A tyrosine stands out from one helix of the target, a ferric uptake regulator family protein from Bacillota. Its side chain combines a flat aromatic face with a polar hydroxyl, and it lies in a site built from helices, loops and strands. Here a nanobody is edited against this target, each edit being made on the best version so far, called the working design. All structures and binding outcomes described are computed, not measured.

Target sequence: MQARRTSKKRSAIYEALCNTTAHPSAEQIYTQLKPEIPDLSLGTVYRNLNVLMQDGLIITVGHVNGEERYDANTSDHSHFVCTKCGRVDDVFLDLSIDKRYPNVEELTGGTVKGHSLSYFGLCKNCCE

Starting nanobody: QVQLQESGGGLVQAGGSLRLSCVASGRPISSHPNVWFRQAPGKERKFVAAIDGEDTDYAESVKGRFTISRDNAKNTVHLQMNSLKPEDTAVYYCHSFDSSENEGYWGKGTQVTVSS

Structure prediction before any mutation:
Amino acid sequence: MQARRTSKKRSAIYEALCNTTAHPSAEQIYTQLKPEIPDLSLGTVYRNLNVLMQDGLIITVGHVNGEERYDANTSDHSHFVCTKCGRVDDVFLDLSIDKRYPNVEELTGGTVKGHSLSYFGLCKNCCE
Amino acid sequence: QVQLQESGGGLVQAGGSLRLSCVASGRPISSHPNVWFRQAPGKERKFVAAIDGEDTDYAESVKGRFTISRDNAKNTVHLQMNSLKPEDTAVYYCHSFDSSENEGYWGKGTQVTVSS
Repeated sequence: MQARRTSKKRSAIYEALCNTTAHPSAEQIYTQLKPEIPDLSLGTVYRNLNVLMQDGLIITVGHVNGEERYDANTSDHSHFVCTKCGRVDDVFLDLSIDKRYPNVEELTGGTVKGHSLSYFGLCKNCCE
Repeated sequence: QVQLQESGGGLVQAGGSLRLSCVASGRPISSHPNVWFRQAPGKERKFVAAIDGEDTDYAESVKGRFTISRDNAKNTVHLQMNSLKPEDTAVYYCHSFDSSENEGYWGKGTQVTVSS
């Protein structure tokens, strides 16, 4: 079984995600990187995002306005999503997860490996 | 202004083939990346294949079985799907992305059902 090759394009995609908190979509990453990597294709971006998720290096926020959004911060945290403009902010709430899911493993017979929690509303710019 | 219309879906036996078409209007399809996505019942929409200029790319689950191509004269993108499996059952969506305007366009989707 061959080990997965390191890709210059995959590394650039990962670095772009590491250097932002904007939670970009695949197409936003493509638009950002295309000038620097002229032979980058959109398909390559989608494929490498799937690889990065499979490897546990990034997570998805879920779909926001019809587009998957990505986050390189894999720590246990939540997101706030503006339902008007699609802005996504990180929310760092300590410790409450264990209190909210006391019985999940007992109820399902499974092993909990994580969770996701998102809040939906209007950001300060859209509230007015 | 860009409109995308998918066709070619249907019911097919496992091992069979289908050819999906996506006709674009409003802009030449050759000016932008074009992507096929699919959404299985109860699941998130997932990447299938993309064509960007002469470059093509595929999800691992379909590589070797599906071929994306483009007919610029007819402003159409095709997805040839061979050796179909029940797990290929999904609604297939055509997508075109204009990076100069940061705008994406979606078709309405076409149902593909693969029976065992």

Residues are numbered sequentially along each chain, not by an antibody scheme. The starting nanobody has no reliably predicted position on the target.

## Design 1: D55V

With D55V in CDR2, the nanobody scores above the starting design. It now adopts a defined pose, with the valine resting against target S41. Replacing a carboxylate with a small nonpolar group may make this spot easier to bury, though there are no earlier contacts to compare. The edit is carried forward.

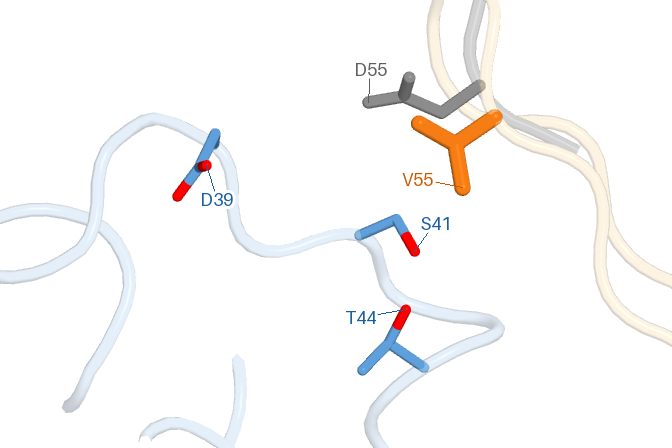
D55V beside target D39, S41 and T44, with the old side chain gray, the new one orange and target residues blue. In every panel, a dashed line is a polar contact in that particular model; the text goes by what most predictions agree on, which may be fewer bonds.

## Design 2: V35Y

The CDR1 edit V35Y has a strongly negative predicted effect. Valine fits against target L42 and Y46, whereas the tyrosine variant has no dependable pose. The ring is probably too large for that space, and valine stays.

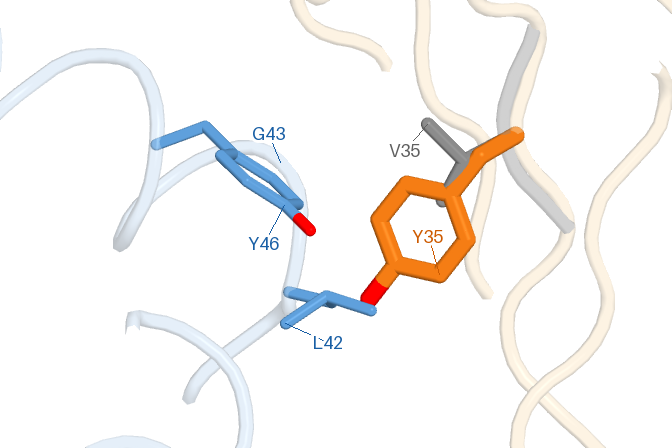
V35Y laid onto the earlier pose, with target L42, G43 and Y46.

## Design 3: D52N

D52N, in CDR2, underperforms badly in silico. The aspartate hydrogen-bonds to target Y30 and the backbone of L42 while lying against S41; with asparagine, the nanobody cannot be placed reliably. Since the two side chains are nearly the same shape, the lost charge is a likely cause.

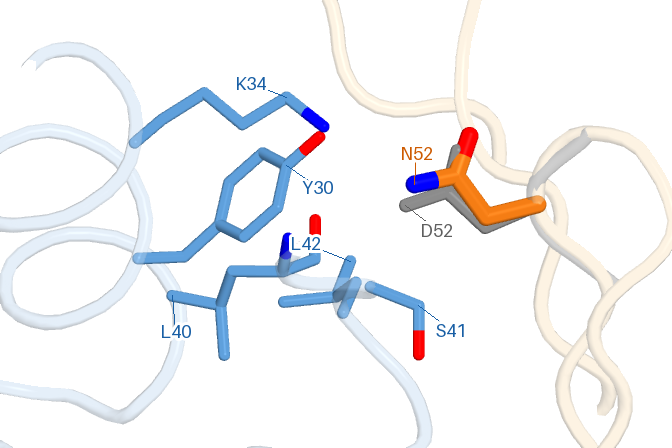
D52N superimposed on the earlier pose, near target Y30, K34, S41 and L42.

## Design 4: F97K

The modelled interaction gets much weaker with F97K in CDR3. Phenylalanine nestles among target E27, Y30 and L42, and lysine leaves no convincing complex. Although lysine could in principle pair with the glutamate, a flexible charged chain seems a poor substitute for the ring.

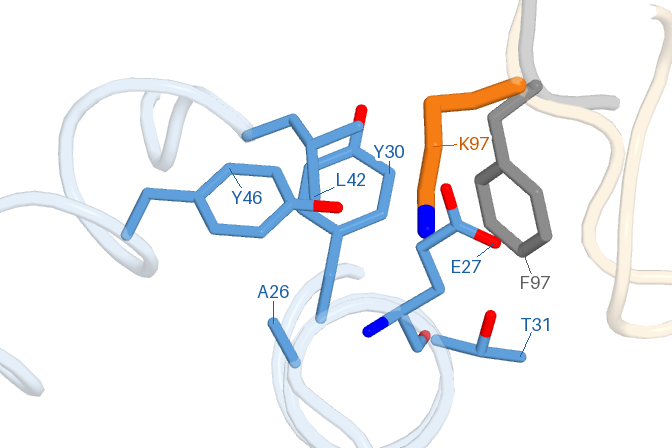
F97K laid onto the earlier pose, among target E27, Y30 and L42.

## Design 5: P33Y

P33Y, in CDR1, scores far below the working design. Proline sits against target Y30 and L42, and the pose becomes uncertain once tyrosine replaces it. Added bulk, loss of proline's backbone constraint, or both may be responsible.

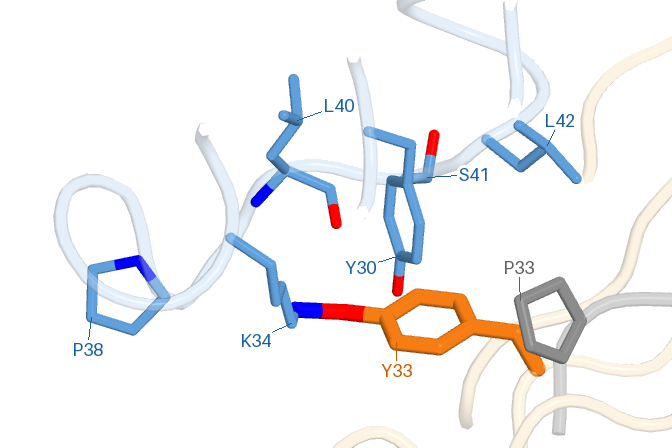
P33Y with target Y30, K34, S41 and L42.

## Design 6: G104S

For G104S in CDR3, the predicted effect is positive. Glycine makes no lasting contact, but serine forms a hydrogen bond to target E67. A hydroxyl is a natural donor for that carboxylate, which plausibly explains the gain. The working design now carries D55V and G104S.

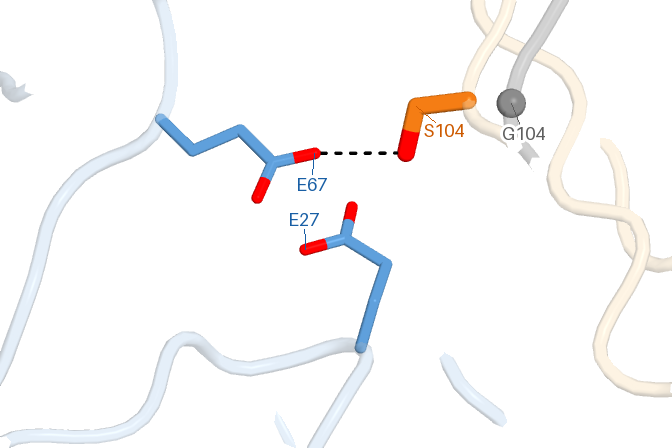
G104S beside target E27 and E67.

## Design 7: S99E

S99E, also in CDR3, underperforms in silico. Serine only grazes target Y30 and T31, while glutamate leans on Y30 and hydrogen-bonds to it. Elsewhere, however, binder D52 loses its bond to the target L42 backbone, and binder S104 switches its bond from target E67 to E27. The new contact appears not to repay these shifts, and the edit is dropped.

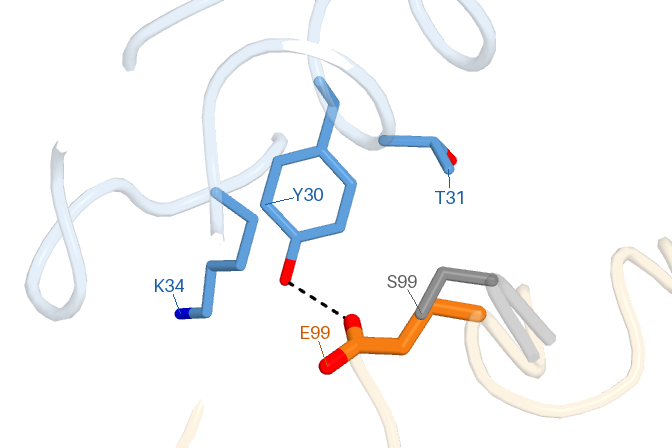
S99E near target Y30, T31 and K34.

## Design 8: S99A

S99A scores about level with the working design. Alanine brushes target Y30 and T31 just as serine does, suggesting that the hydroxyl contributes little. Serine is retained.

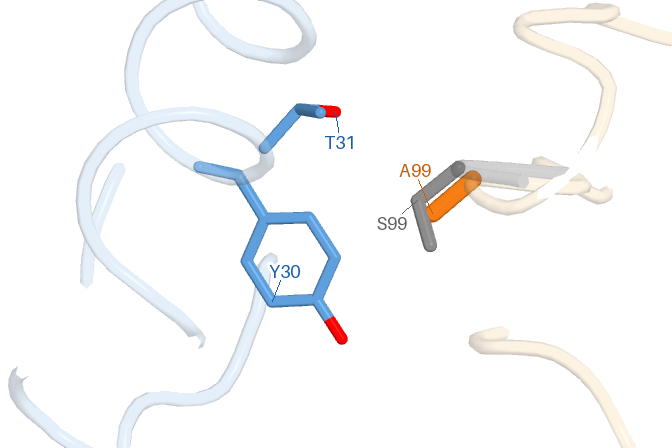
S99A next to target Y30 and T31.

## Design 9: F97V

The predicted effect of F97V is sharply negative. Phenylalanine's contacts with target E27, Y30 and L42 give way to an unsettled pose. Valine is hydrophobic too, but is probably too short to span these residues.

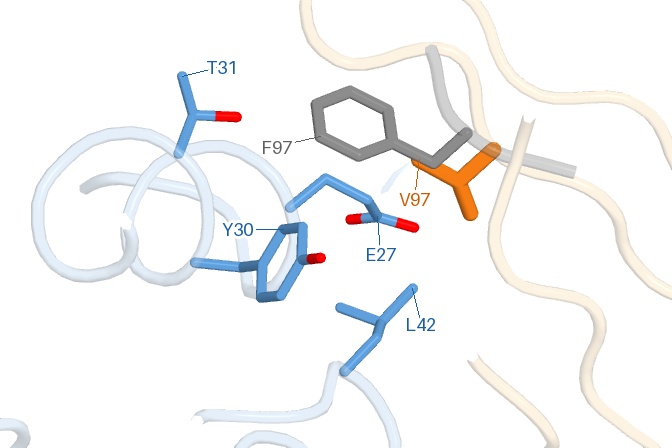
F97V with target E27, Y30, T31 and L42.

## Design 10: P33F

With P33F, the modelled interaction gets far weaker. No reliable arrangement replaces proline's fit against target Y30 and L42. Phenylalanine fares like tyrosine, so the tyrosine hydroxyl is unlikely to be the main problem.

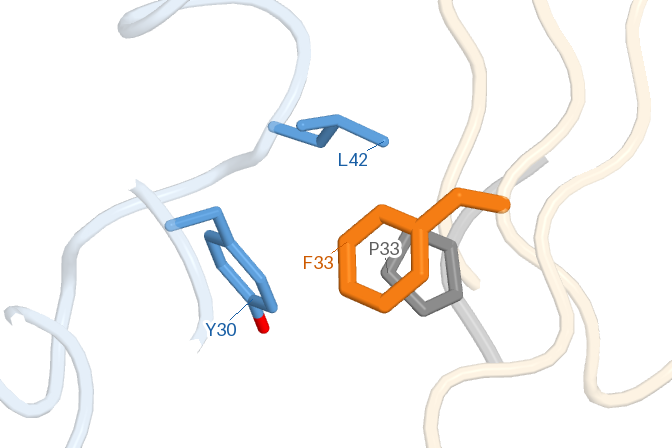
P33F beside target Y30 and L42.

## Design 11: F97N

F97N scores far below the working design. The ring that lies against target E27, Y30 and L42 is gone, and so is the defined pose. A small polar amide presumably offers too little nonpolar surface.

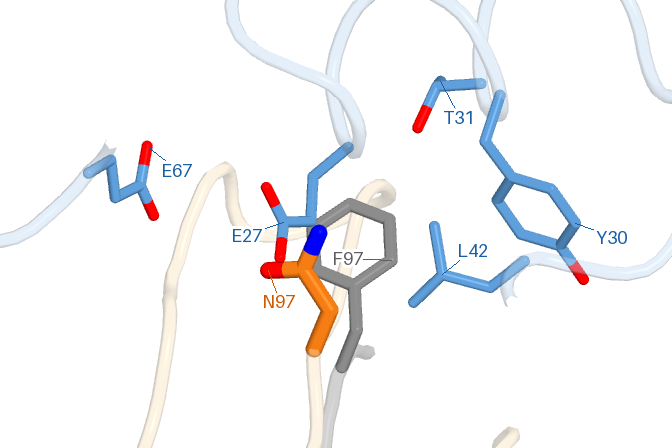
F97N overlaid on the earlier pose, near target E27, Y30 and L42.

## Design 12: D52L

D52L underperforms by a wide margin in silico. Leucine's side chain cannot reproduce aspartate's hydrogen bonds to target Y30 and the L42 backbone, and the variant finds no trustworthy placement. This spot appears to need polar chemistry that similar branching cannot replace.

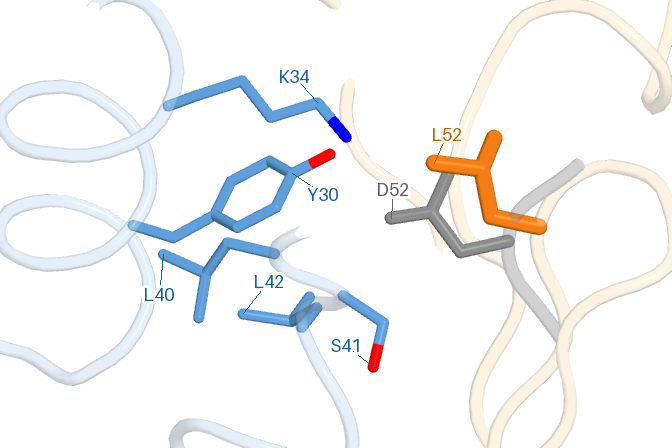
D52L laid onto the earlier pose, with target Y30, K34, S41 and L42.

## Design 13: F97L

F97L makes the modelled interaction much weaker. Even this conservative replacement yields no dependable pose, where phenylalanine covers target E27, Y30 and L42. Hydrophobicity alone seems insufficient, which points to the ring's breadth or flatness.

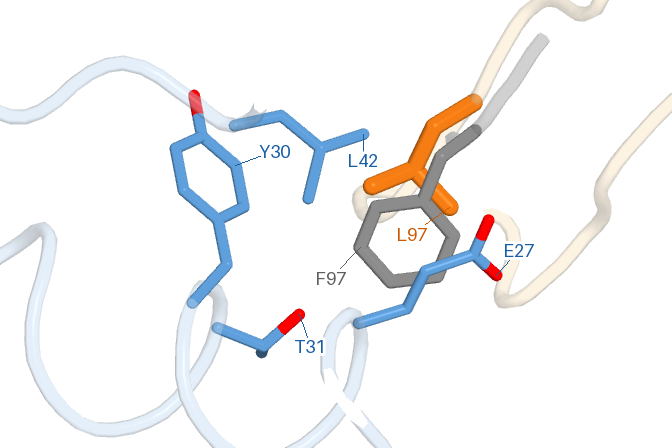
F97L among target E27, Y30, T31 and L42.

## Design 14: Y58H

The predicted effect of Y58H, in CDR2, is roughly neutral. Both rings make only glancing contact with target R47, consistent with a position on the rim of the interface. The working design keeps tyrosine.

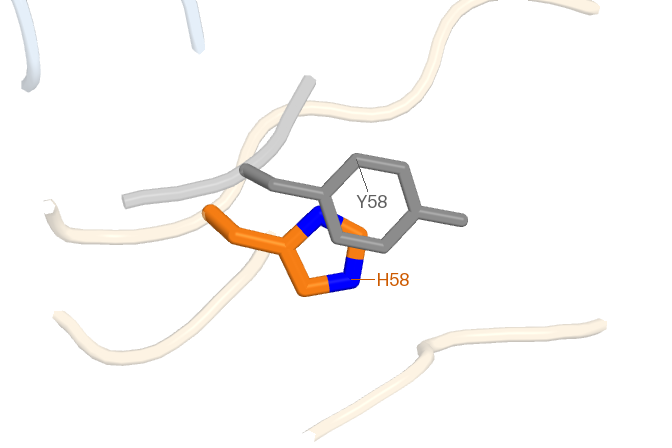
Y58H, with no target residue near enough to be drawn.

## Design 15: P33V

P33V underperforms heavily in silico. Proline's packing against target Y30 and L42 is again replaced by an uncertain pose. Valine is close to proline in size, so bulk cannot explain all three substitutions; proline's ring shape or its hold on the backbone fits better.

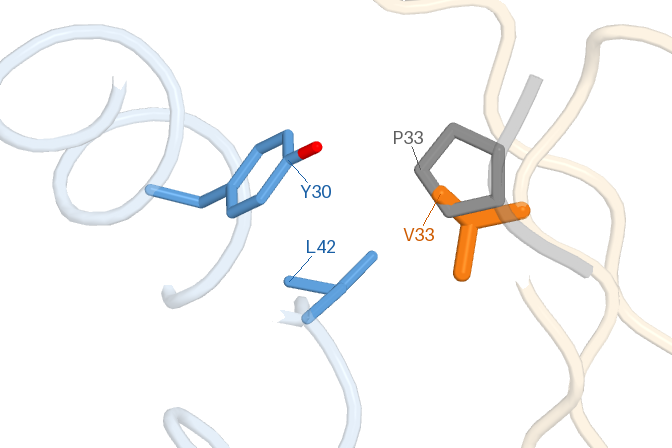
P33V next to target Y30 and L42.

## Design 16: D52H

With D52H, the nanobody scores far below the working design. Aspartate bonds to target Y30 and the L42 backbone, whereas histidine gives no credible complex. Histidine can form hydrogen bonds but, like asparagine and leucine, lacks the negative charge that may matter here.

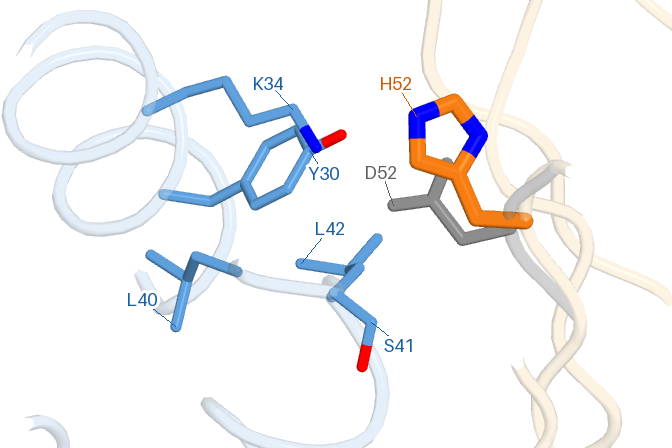
D52H superimposed on the earlier pose, beside target Y30, K34, S41 and L42.

## Design 17: D52E

D52E outperforms the working design in silico by a wide margin. Glutamate preserves the hydrogen bonds to target Y30 and the L42 backbone, along with the contact with S41. It also lies against target Y30 and forms a salt bridge with K34. The extra methylene apparently brings the carboxylate within reach of the lysine without sacrificing its other partners. The edit joins D55V and G104S.

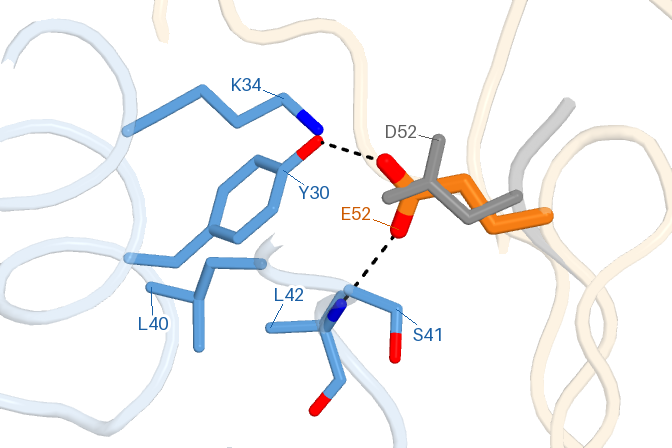
D52E with target Y30, K34, S41 and L42.

## Design 18: F97P

Against the updated working design, F97P has a strongly negative predicted effect. The defined pose disappears along with phenylalanine's contacts to target E27, Y30 and L42. Proline probably covers too little of this patch and may also distort the backbone, so phenylalanine stays.

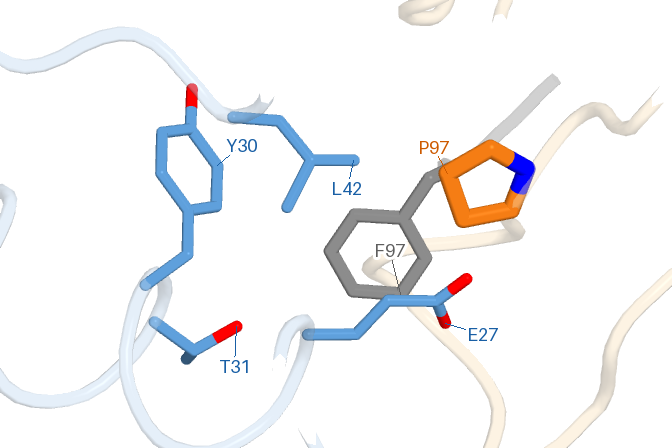
F97P near target E27, Y30, T31 and L42.

## The final design

The best design overall combines D52E, D55V and G104S. It scores far above the start, and its interface is predicted with moderate confidence.

Final nanobody: QVQLQESGGGLVQAGGSLRLSCVASGRPISSHPNVWFRQAPGKERKFVAAIEGEVTDYAESVKGRFTISRDNAKNTVHLQMNSLKPEDTAVYYCHSFDSSENESYWGKGTQVTVSS

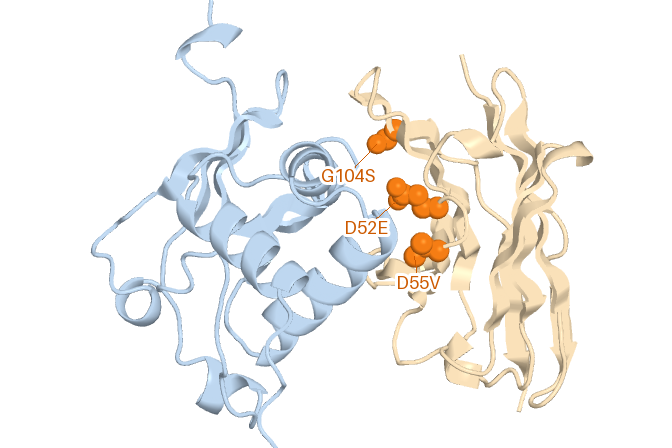
The whole final complex, with the target pale blue, the nanobody pale orange and side chains that differ from the start as orange spheres.

The predictions favor a closely fitted nonpolar core around target Y30 and L42. Binder P33 and F97 touch both, and V35 adds contact with L42. Beside them, framework F37 and F47 rest on target Y46, although neither is tested by an edit.

Around this core, the favored side chains match their local partners. Binder position 52 does best with glutamate, an acid long enough to reach target K34 while bonding to Y30 and the L42 backbone. Valine is preferred to aspartate at 55, against target S41, and serine to glycine at 104, facing target E67. Other modelled contacts remain untested: binder D57 bonds to target S41 and T44 and pairs with R47, H95 bonds to target E27, and framework E44 and R45 bond to target H63 and the G66 backbone, respectively.

The predictions disfavor uncharged residues at binder position 52, non-aromatic residues at 97, replacement of proline at 33 and tyrosine at 35. The rim tolerates histidine at 58 and alanine at 99, but glutamate at 99 is best avoided, since its new hydrogen bond comes with the loss of existing ones.